# Side-chain swaps in a nanobody against 5-formyltetrahydrofolate cyclo-ligase

The target is 5-formyltetrahydrofolate cyclo-ligase from Monoglobus pectinilyticus.

Target sequence: MNKQEQRRTLRKIRDEIPQELRTLKSSDITEKFLKSDKYISAETVMLYISFGSEPDTFDILDRVISDGKKLAVPLCDSVKCEITAFGADSLSQLKSGSYGILEPDSELIESGVLKPVQSSEIDLVVVPGLGFDKYGYRIGYGKGYYDRFLNGFAGDTIGLCFKECLLDKIYRDEFDIKVDTVITDSDIMCG

Starting nanobody, numbered sequentially along the chain: QVQLQESGGGLVQAGGSLRLSCAASGTIYSNNATGWYRQAPGKERELVASIVNGVITEYADSVKGRFTISRDNAKNTVYLQMNSLKPEDTAVYYCAVVVSPDSMGADALRYWGQGTQVTVSS

Predicted structure:
Amino acid sequence: MNKQEQRRTLRKIRDEIPQELRTLKSSDITEKFLKSDKYISAETVMLYISFGSEPDTFDILDRVISDGKKLAVPLCDSVKCEITAFGADSLSQLKSGSYGILEPDSELIESGVLKPVQSSEIDLVVVPGLGFDKYGYRIGYGKGYYDRFLNGFAGDTIGLCFKECLLDKIYRDEFDIKVDTVITDSDIMCG
Amino acid sequence: QVQLQESGGGLVQAGGSLRLSCAASGTIYSNNATGWYRQAPGKERELVASIVNGVITEYADSVKGRFTISRDNAKNTVYLQMNSLKPEDTAVYYCAVVVSPDSMGADALRYWGQGTQVTVSS
């Protein structure tokens, strides 16, 4: 099975979890994440904005802000397959992009209200993926965005996934980056 | 696999109000961007309003303060309340939703409704 086929399989598994159950599982993941030492000790947290059937990050986004931490959110360049992190003070500073995915508001970037955040300033990156294994390796969405962003990153990394998307072992390419911790709705695994 | 059906368009006098509805069939999530676009004769289709997660809204400058977008997740329906209508609001209004399995935009698909005519007479 090639990686593209693995991605389609994992998407199907995640999409087939009933919506109400995904909501409950996301709440469990959120609770575990917010109680984790890595979150508690972090001052600057980079967090993806969940989309589709991904584990929901909206409660976490709100909580980072209300806990008085610095929130950074990704802006993806789909041509270069690169991520820039931008600081955000409120979810109202996010806007739908051309693909309907929430991202930092381009007008606020142009005006200087939203500023780029260097990876060296980030204490914790929450990494999206279609699936993870218990060692922290992940199957991403296939464009290498986070593998490139995390190259040389010295801070903490956490992957979030539903238990159904936790694999026994993921075969990796030499450039694949693992995360330090995987949180599911059932367990926390430190690699 | 998503189908969108608009309703509520029609003829209204300037200063009047209309409420558009967009009922969706198929699997959509509250974090999918859902919104209204409009196309006046001879112009390009433009965003009017969008909503994500029931709370993150975006409006075209020309409609701010007059139009309100809202979503009823239980009914899979998005509404556009249009108040203080002006002749320049005359257009075909289209509902759209973006469906994607990920936050990186890969495999994103935009689904459109058939459109509903709004005509504002002076």

All structures and changes in binding described here are computed predictions, not measurements.

1. Binding after V55R is predicted to be stronger. Valine at this CDR2 position has no lasting contact with the target. Arginine lies against target F58, hydrogen-bonds to its backbone and forms salt bridges with target D59 and D62. A long, positive side chain appears to reach an acidic patch that valine cannot use. This candidate becomes the parent sequence, on which further swaps are made.

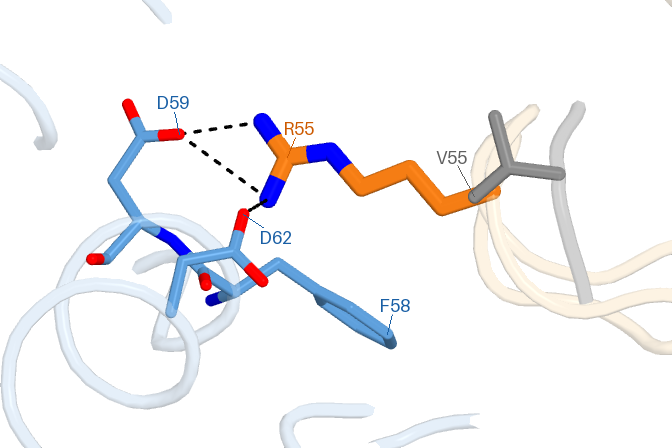
V55R beside target F58, D59 and D62, with the old side chain gray, the new one orange and target residues blue. Each close-up shows one of several predicted models, with close polar atoms joined by dashes; the description keeps to bonds found in a majority of the models.

2. When S100P is applied, the predicted hold on the target stays about the same. Serine and proline at this CDR3 position both rest against target F51. Elsewhere, binder N32 gains a hydrogen bond to the backbone of target G52 while binder S103 loses one to target E54, changes that may offset each other. The parent sequence stays.

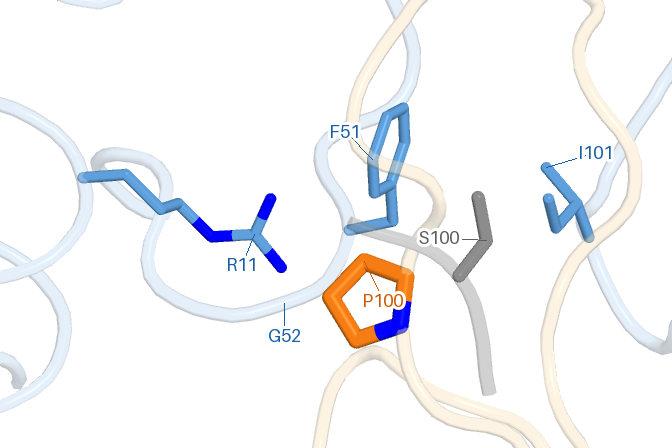
S100P with target R11, F51, G52 and I101.

3. For N32G+N53D+S103T, the computed verdict is strongly destabilizing for binding. In the parent sequence, N32 grazes target F51 and G52, N53 lies against target F58, and S103 hydrogen-bonds to target E54. The candidate cannot be placed reliably on the target, so its contacts are unknown and no one swap can be blamed. It is set aside.

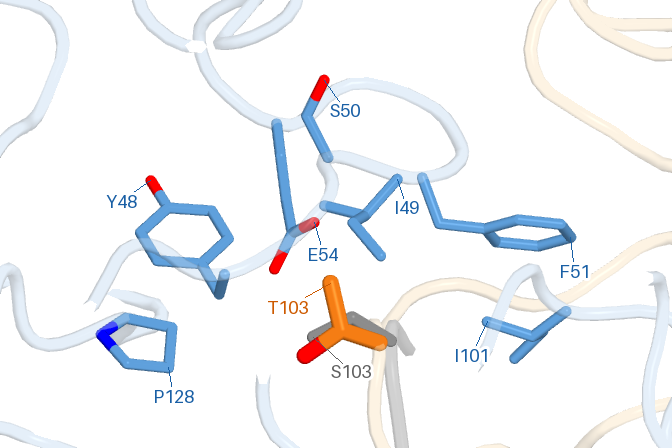
S103T among target residues including S50, F51, E54 and I101.

4. Should N53M+R55I+G105V be adopted, the target is expected to be held more weakly. Binder M53 keeps the contact with target F58, and V105 in CDR3 remains as peripheral as the glycine. Binder I55, however, only brushes target L91, giving up arginine's contacts with target F58, D59 and D62. Losing the charge pairing is the likeliest cause, given the first candidate. None of these swaps is kept.

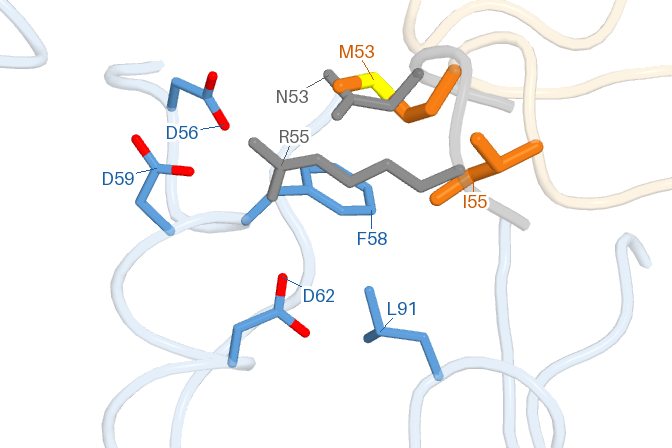
R55I+N53M with target D56, F58, D59, D62 and L91.

5. Binding after N31I is modelled as weaker. The CDR1 asparagine fits against target S50, F51, G52 and F58 and hydrogen-bonds to the backbone of that glycine. Isoleucine is branched and has no polar side-chain group, so it plausibly suits this exposed backbone poorly, although its own placement is too uncertain to confirm that. The parent sequence keeps N31.

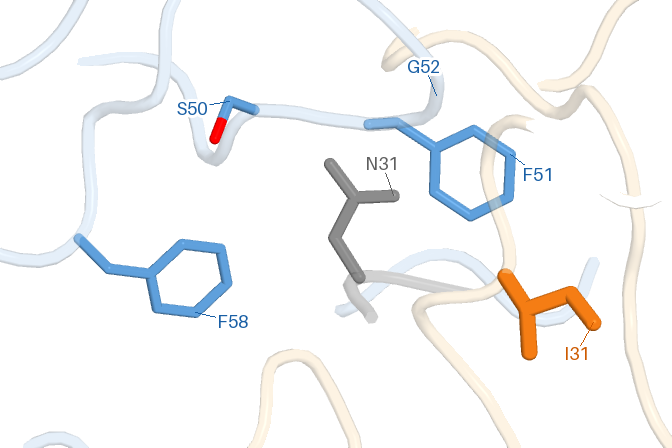
N31I laid onto the parent sequence's pose, with target S50, F51, G52 and F58.

6. When N31S+N53Q+D102E is applied, predicted binding weakens. Binder S31 still bonds to the backbone of target G52 but no longer reaches target S50 or F58. Binder Q53 adds a hydrogen bond to target D56, while E102 in CDR3 loses the aspartate's contact with target Y141. The pose also shifts, parting binder R55 from target F58 and D59, which may outweigh the added bond. The candidate is dropped.

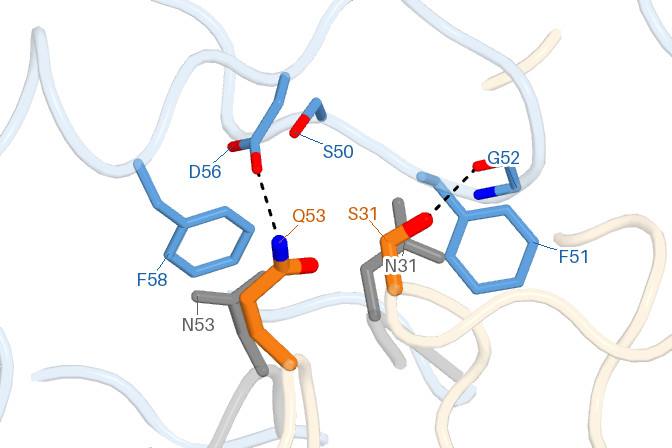
N31S+N53Q with target S50, F51, G52, D56 and F58.

7. The change V98Y+D102G+M104E, all in CDR3, is computed to stabilize binding. Binder Y98 extends valine's contact with target G100 to target S98 and Y99. Where methionine lay against target C76 and Y145, binder E104 forms a salt bridge with target R138, nestles among target Y141, Y145 and Y146, and hydrogen-bonds to the backbone of the latter two. An arginine beside backbone amides is a natural home for a carboxylate. Binder G102 touches little, but its flexibility may help its neighbours P101 and S103 make backbone hydrogen bonds to target R14 and E54, respectively. The contributions cannot be separated, and all three swaps enter the parent sequence.

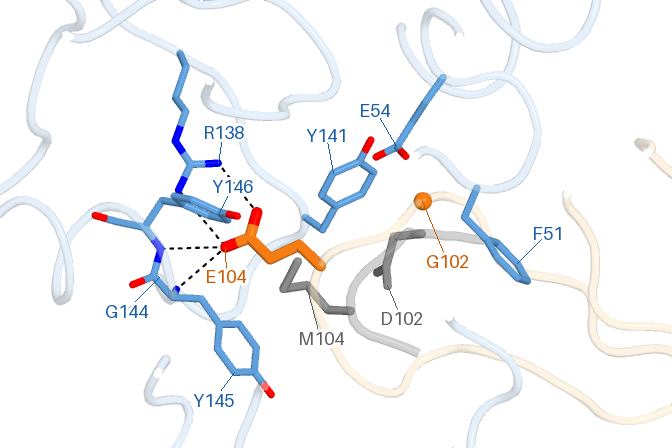
M104E+D102G with target residues including E54, R138, Y141, Y145 and Y146.

8. Should N31D+S50T+E58F be adopted, a looser hold on the target is predicted. Binder D31 forms a salt bridge with target R22 but leaves target S50, F51 and F58, and binder Y29 trades target R22, G52 and S53 for D15. In CDR2, T50 meets target S96, and the new phenylalanine spreads over target L94, K95, S96 and L102 without glutamate's hydrogen bond to the backbone. The extra surface apparently fails to repay that loss and the rearrangement of CDR1. The parent sequence stands.

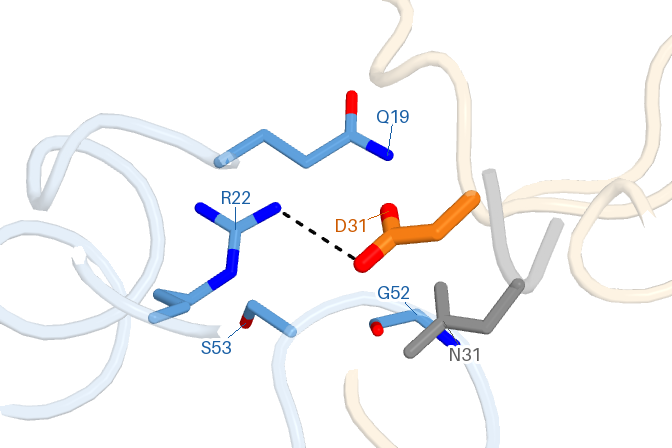
N31D with target Q19, R22, G52 and S53, the old binder laid onto the new pose.

9. Binding after V52L is expected to be weaker. Both side chains at this CDR2 position lie against target L102. Elsewhere, binder N31 loses touch with target S50 and gains a backbone-to-backbone hydrogen bond with target G52. The longer leucine may disturb a close fit, but the contacts do not clearly explain the loss. Valine is retained.

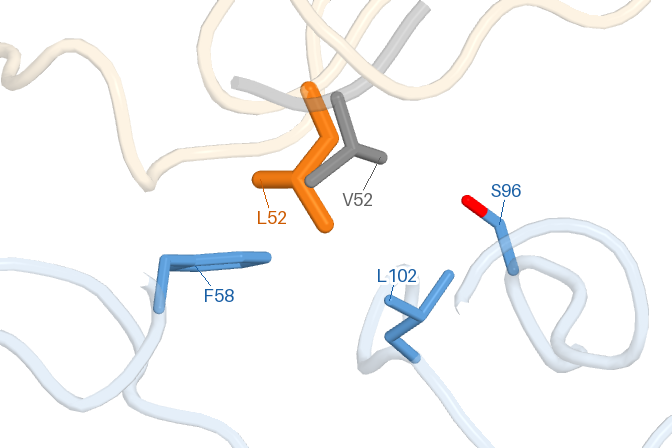
V52L with target F58, S96 and L102.

10. When A33S is applied, modelled binding persists essentially unchanged. The CDR1 serine keeps alanine's contact with target G100 and adds a hydrogen bond to target S96, while binder R55 regains contact with target F58. A hydroxyl must shed water to form such a bond, which may leave little net benefit. The swap is not carried forward.

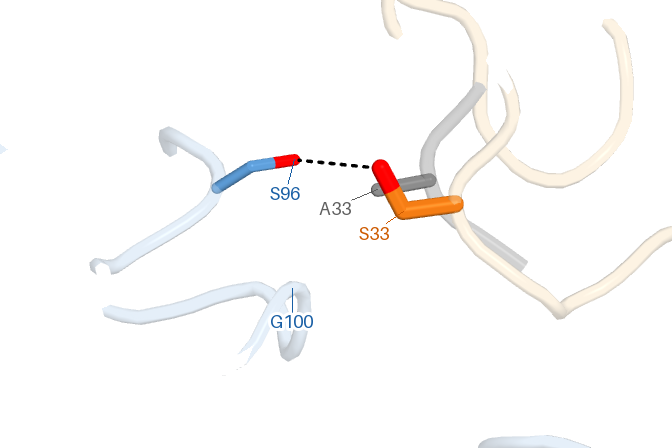
A33S with target S96 and G100.

11. For R55I+G102D+D107E, the predicted verdict is a large destabilization of binding. Binder I55 loses the salt bridge to target D62 and finds no steady partner. In CDR3, D102 only skims target R11, and E107 exchanges a faint contact with target K143 for one with target Y99. Binder P101 and E104 also lose their packing against target Y141 and Y146, respectively. Damage to both loops could account for the size of the drop, and the candidate is discarded.

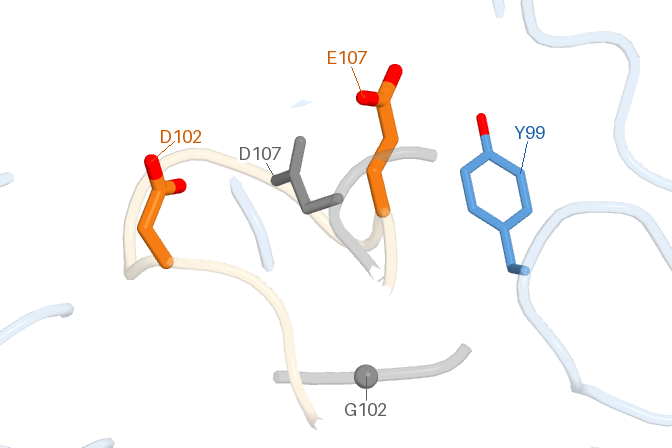
G102D+D107E near target Y99, the old binder laid onto the new pose.

12. Should N31Q+S100M+E104V be adopted, the target is predicted to be held about equally tightly. Binder Q31 keeps the bond to the backbone of target G52 and adds hydrogen bonds to target S50 and the backbone of target E54. Binder M100 meets target Y99 in place of F51. Binder V104 retains only target Y141, forfeiting glutamate's salt bridge and hydrogen bonds. Gains in CDR1 may balance losses in CDR3. The parent sequence is unchanged.

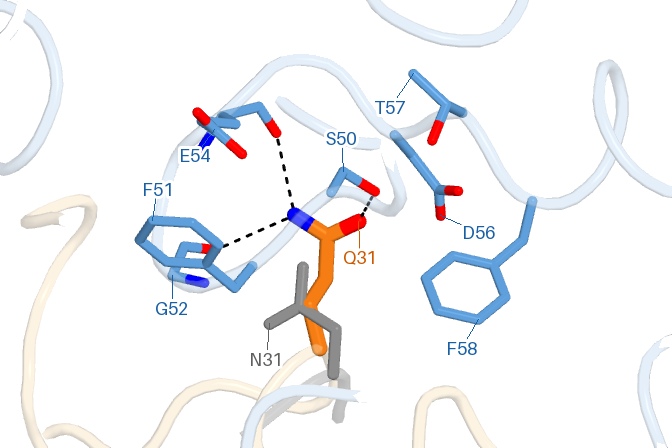
N31Q with target residues including S50, F51, G52, E54 and D56.

13. Binding after N32D+A33Y+S100G is computed to be stronger. Binder D32 hydrogen-bonds to the backbone of target G52, where asparagine leaned on target F51. The larger Y33 side chain covers target S96 as well as target G100. In CDR3, the new glycine gives up serine's contact with target F51 and bonds through its backbone to target R11. Broader coverage and backbone hydrogen bonding plausibly work together, though no swap is isolated. All three join the parent sequence.

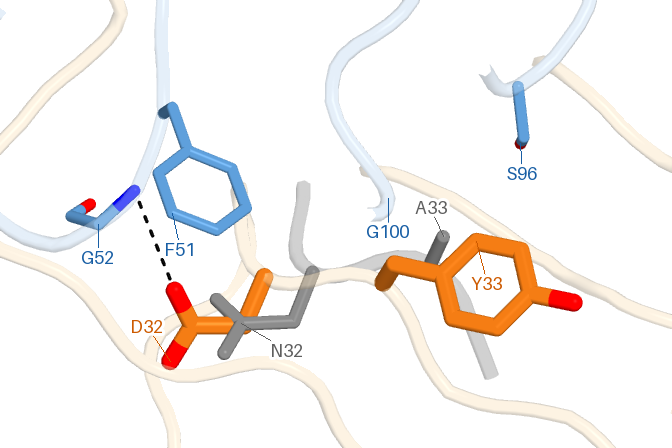
A33Y+N32D with target F51, G52, S96 and G100.

14. When Y29F+S30N+A106V is applied, the expected grip on the target is much the same. In CDR1, F29 keeps the ring's contacts with target D15, R22, G52 and S53 but loses the hydrogen bond to the D15 backbone, and N30 settles against target Q19. In CDR3, V106 meets target Y141 instead of Y99. Binder N31 loses its bonds to the target backbone, so gains and losses may cancel. These swaps are left out.

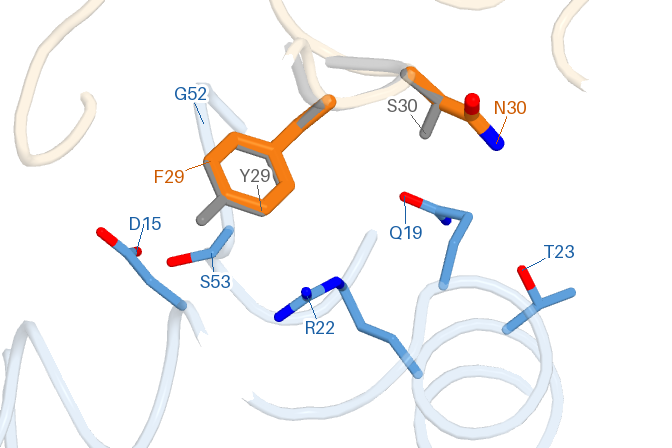
Y29F+S30N with target D15, Q19, R22, T23, G52 and S53.

15. Taken alone, A106V is computed to be neutral for binding. Valine again replaces alanine's contact with target Y99 by one with target Y141, and binder Y98 loses its packing against target S98. Exchanging one tyrosine surface for another seems to bring nothing extra, and the parent sequence keeps alanine.

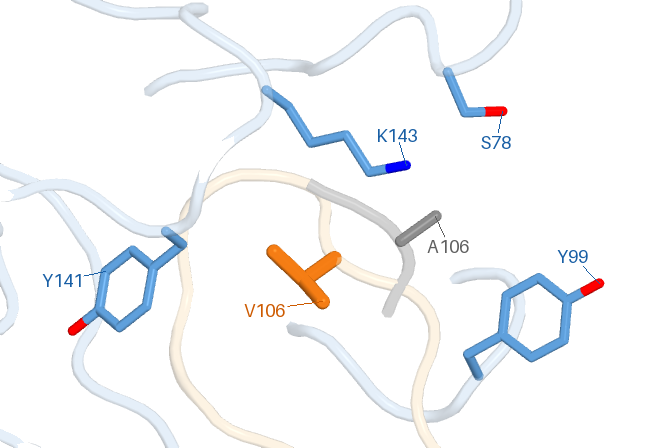
A106V with target S78, Y99, Y141 and K143.

16. Should Y29F+V52L+N53S be adopted, the target is expected to be held far more weakly. All three positions keep their packing partners, but binder F29 loses the hydrogen bond to target D15, and binder S53 the one to target D56. Binder N31 also loses its bonds to the backbone of target G52 and E54. V52L is unfavorable alone in an earlier parent sequence, and the thinner polar network may compound its cost. The candidate is rejected.

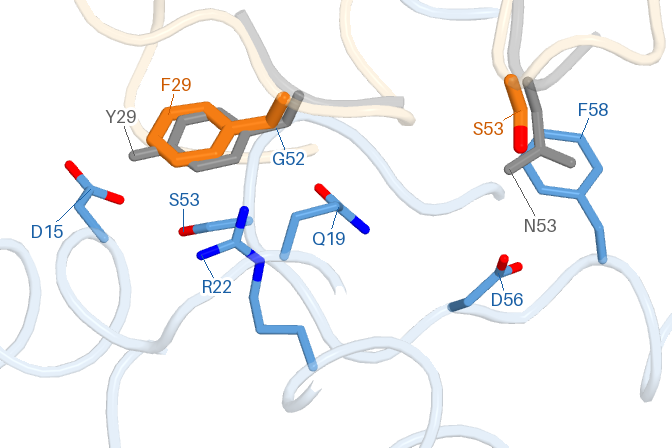
Y29F+N53S with target D15, Q19, R22, G52, S53, D56 and F58.

17. Binding after A106E is predicted to be about the same. Glutamate keeps the contact with target Y99, reaches target S78, forms a salt bridge with target K143 and hydrogen-bonds to target Y145. Meanwhile, binder E104 loses its bond to the backbone of target Y146, and binder Y98 its packing against target S98. These losses and the cost of desolvating a charge may absorb the gain. The swap is not kept.

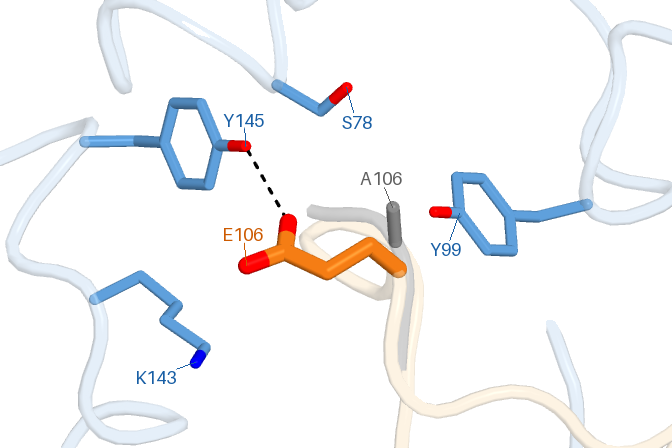
A106E with target S78, Y99, K143 and Y145.

18. When Y29H is applied, computed binding holds roughly steady. Histidine occupies tyrosine's place against target D15, R22, G52 and S53, hydrogen-bonding to R22 instead of the D15 backbone. Binder S30 gains hydrogen bonds to target Q19, while binder N31 loses its bond to target E54. A smaller ring seems to serve equally well here. The parent sequence keeps tyrosine.

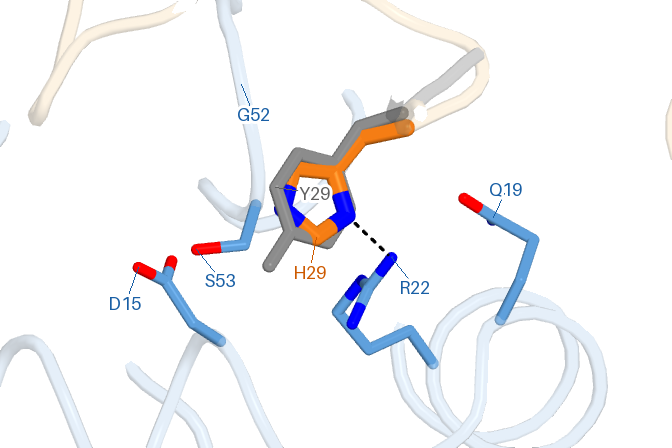
Y29H with target D15, Q19, R22, G52 and S53.

The best design overall is candidate 13, which carries N32D+A33Y+V55R+V98Y+S100G+D102G+M104E. It is predicted to bind far better than the starting nanobody, with moderate confidence in the modelled interface.

Final sequence: QVQLQESGGGLVQAGGSLRLSCAASGTIYSNDYTGWYRQAPGKERELVASIVNGRITEYADSVKGRFTISRDNAKNTVYLQMNSLKPEDTAVYYCAVYVGPGSEGADALRYWGQGTQVTVSS

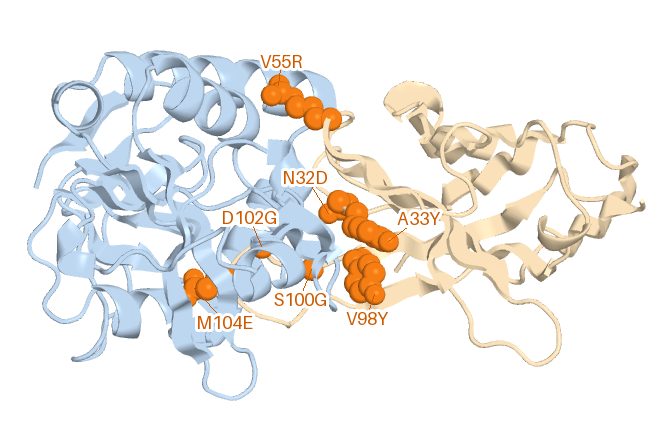
The whole final complex, with the target pale blue, the binder pale orange and side chains that differ from the start as orange spheres.

Against this target, the predictions favor a long, positive side chain at binder position 55, facing target D59 and D62. Arginine there is the only improvement traced to a single swap, and both candidates that replace it with isoleucine fare worse. Nearby they favor compact V52 against target L102 and N53 beside target D56 and F58. In CDR1, they favor an amide at position 31 to engage the target loop from S50 to E54, and a ring at position 29, where histidine does as well as tyrosine.

Other preferences emerge only in groups. Binder Y98, G102 and E104 together supply an aromatic surface for target S98 to G100, a flexible backbone and a carboxylate for target R138, although one neutral candidate does without that carboxylate. Binder D32, Y33 and G100 together add coverage of target S96 and hydrogen bonds to target G52 and R11.

The predictions argue against isoleucine at binder position 31, leucine at 52 and loss of the charge at 55. They also suggest caution at 53, where every replacement occurs in a weaker candidate, though never alone. Extra polar contacts from binder S33 or E106 bring no predicted gain, so a new bond is best judged together with what it displaces.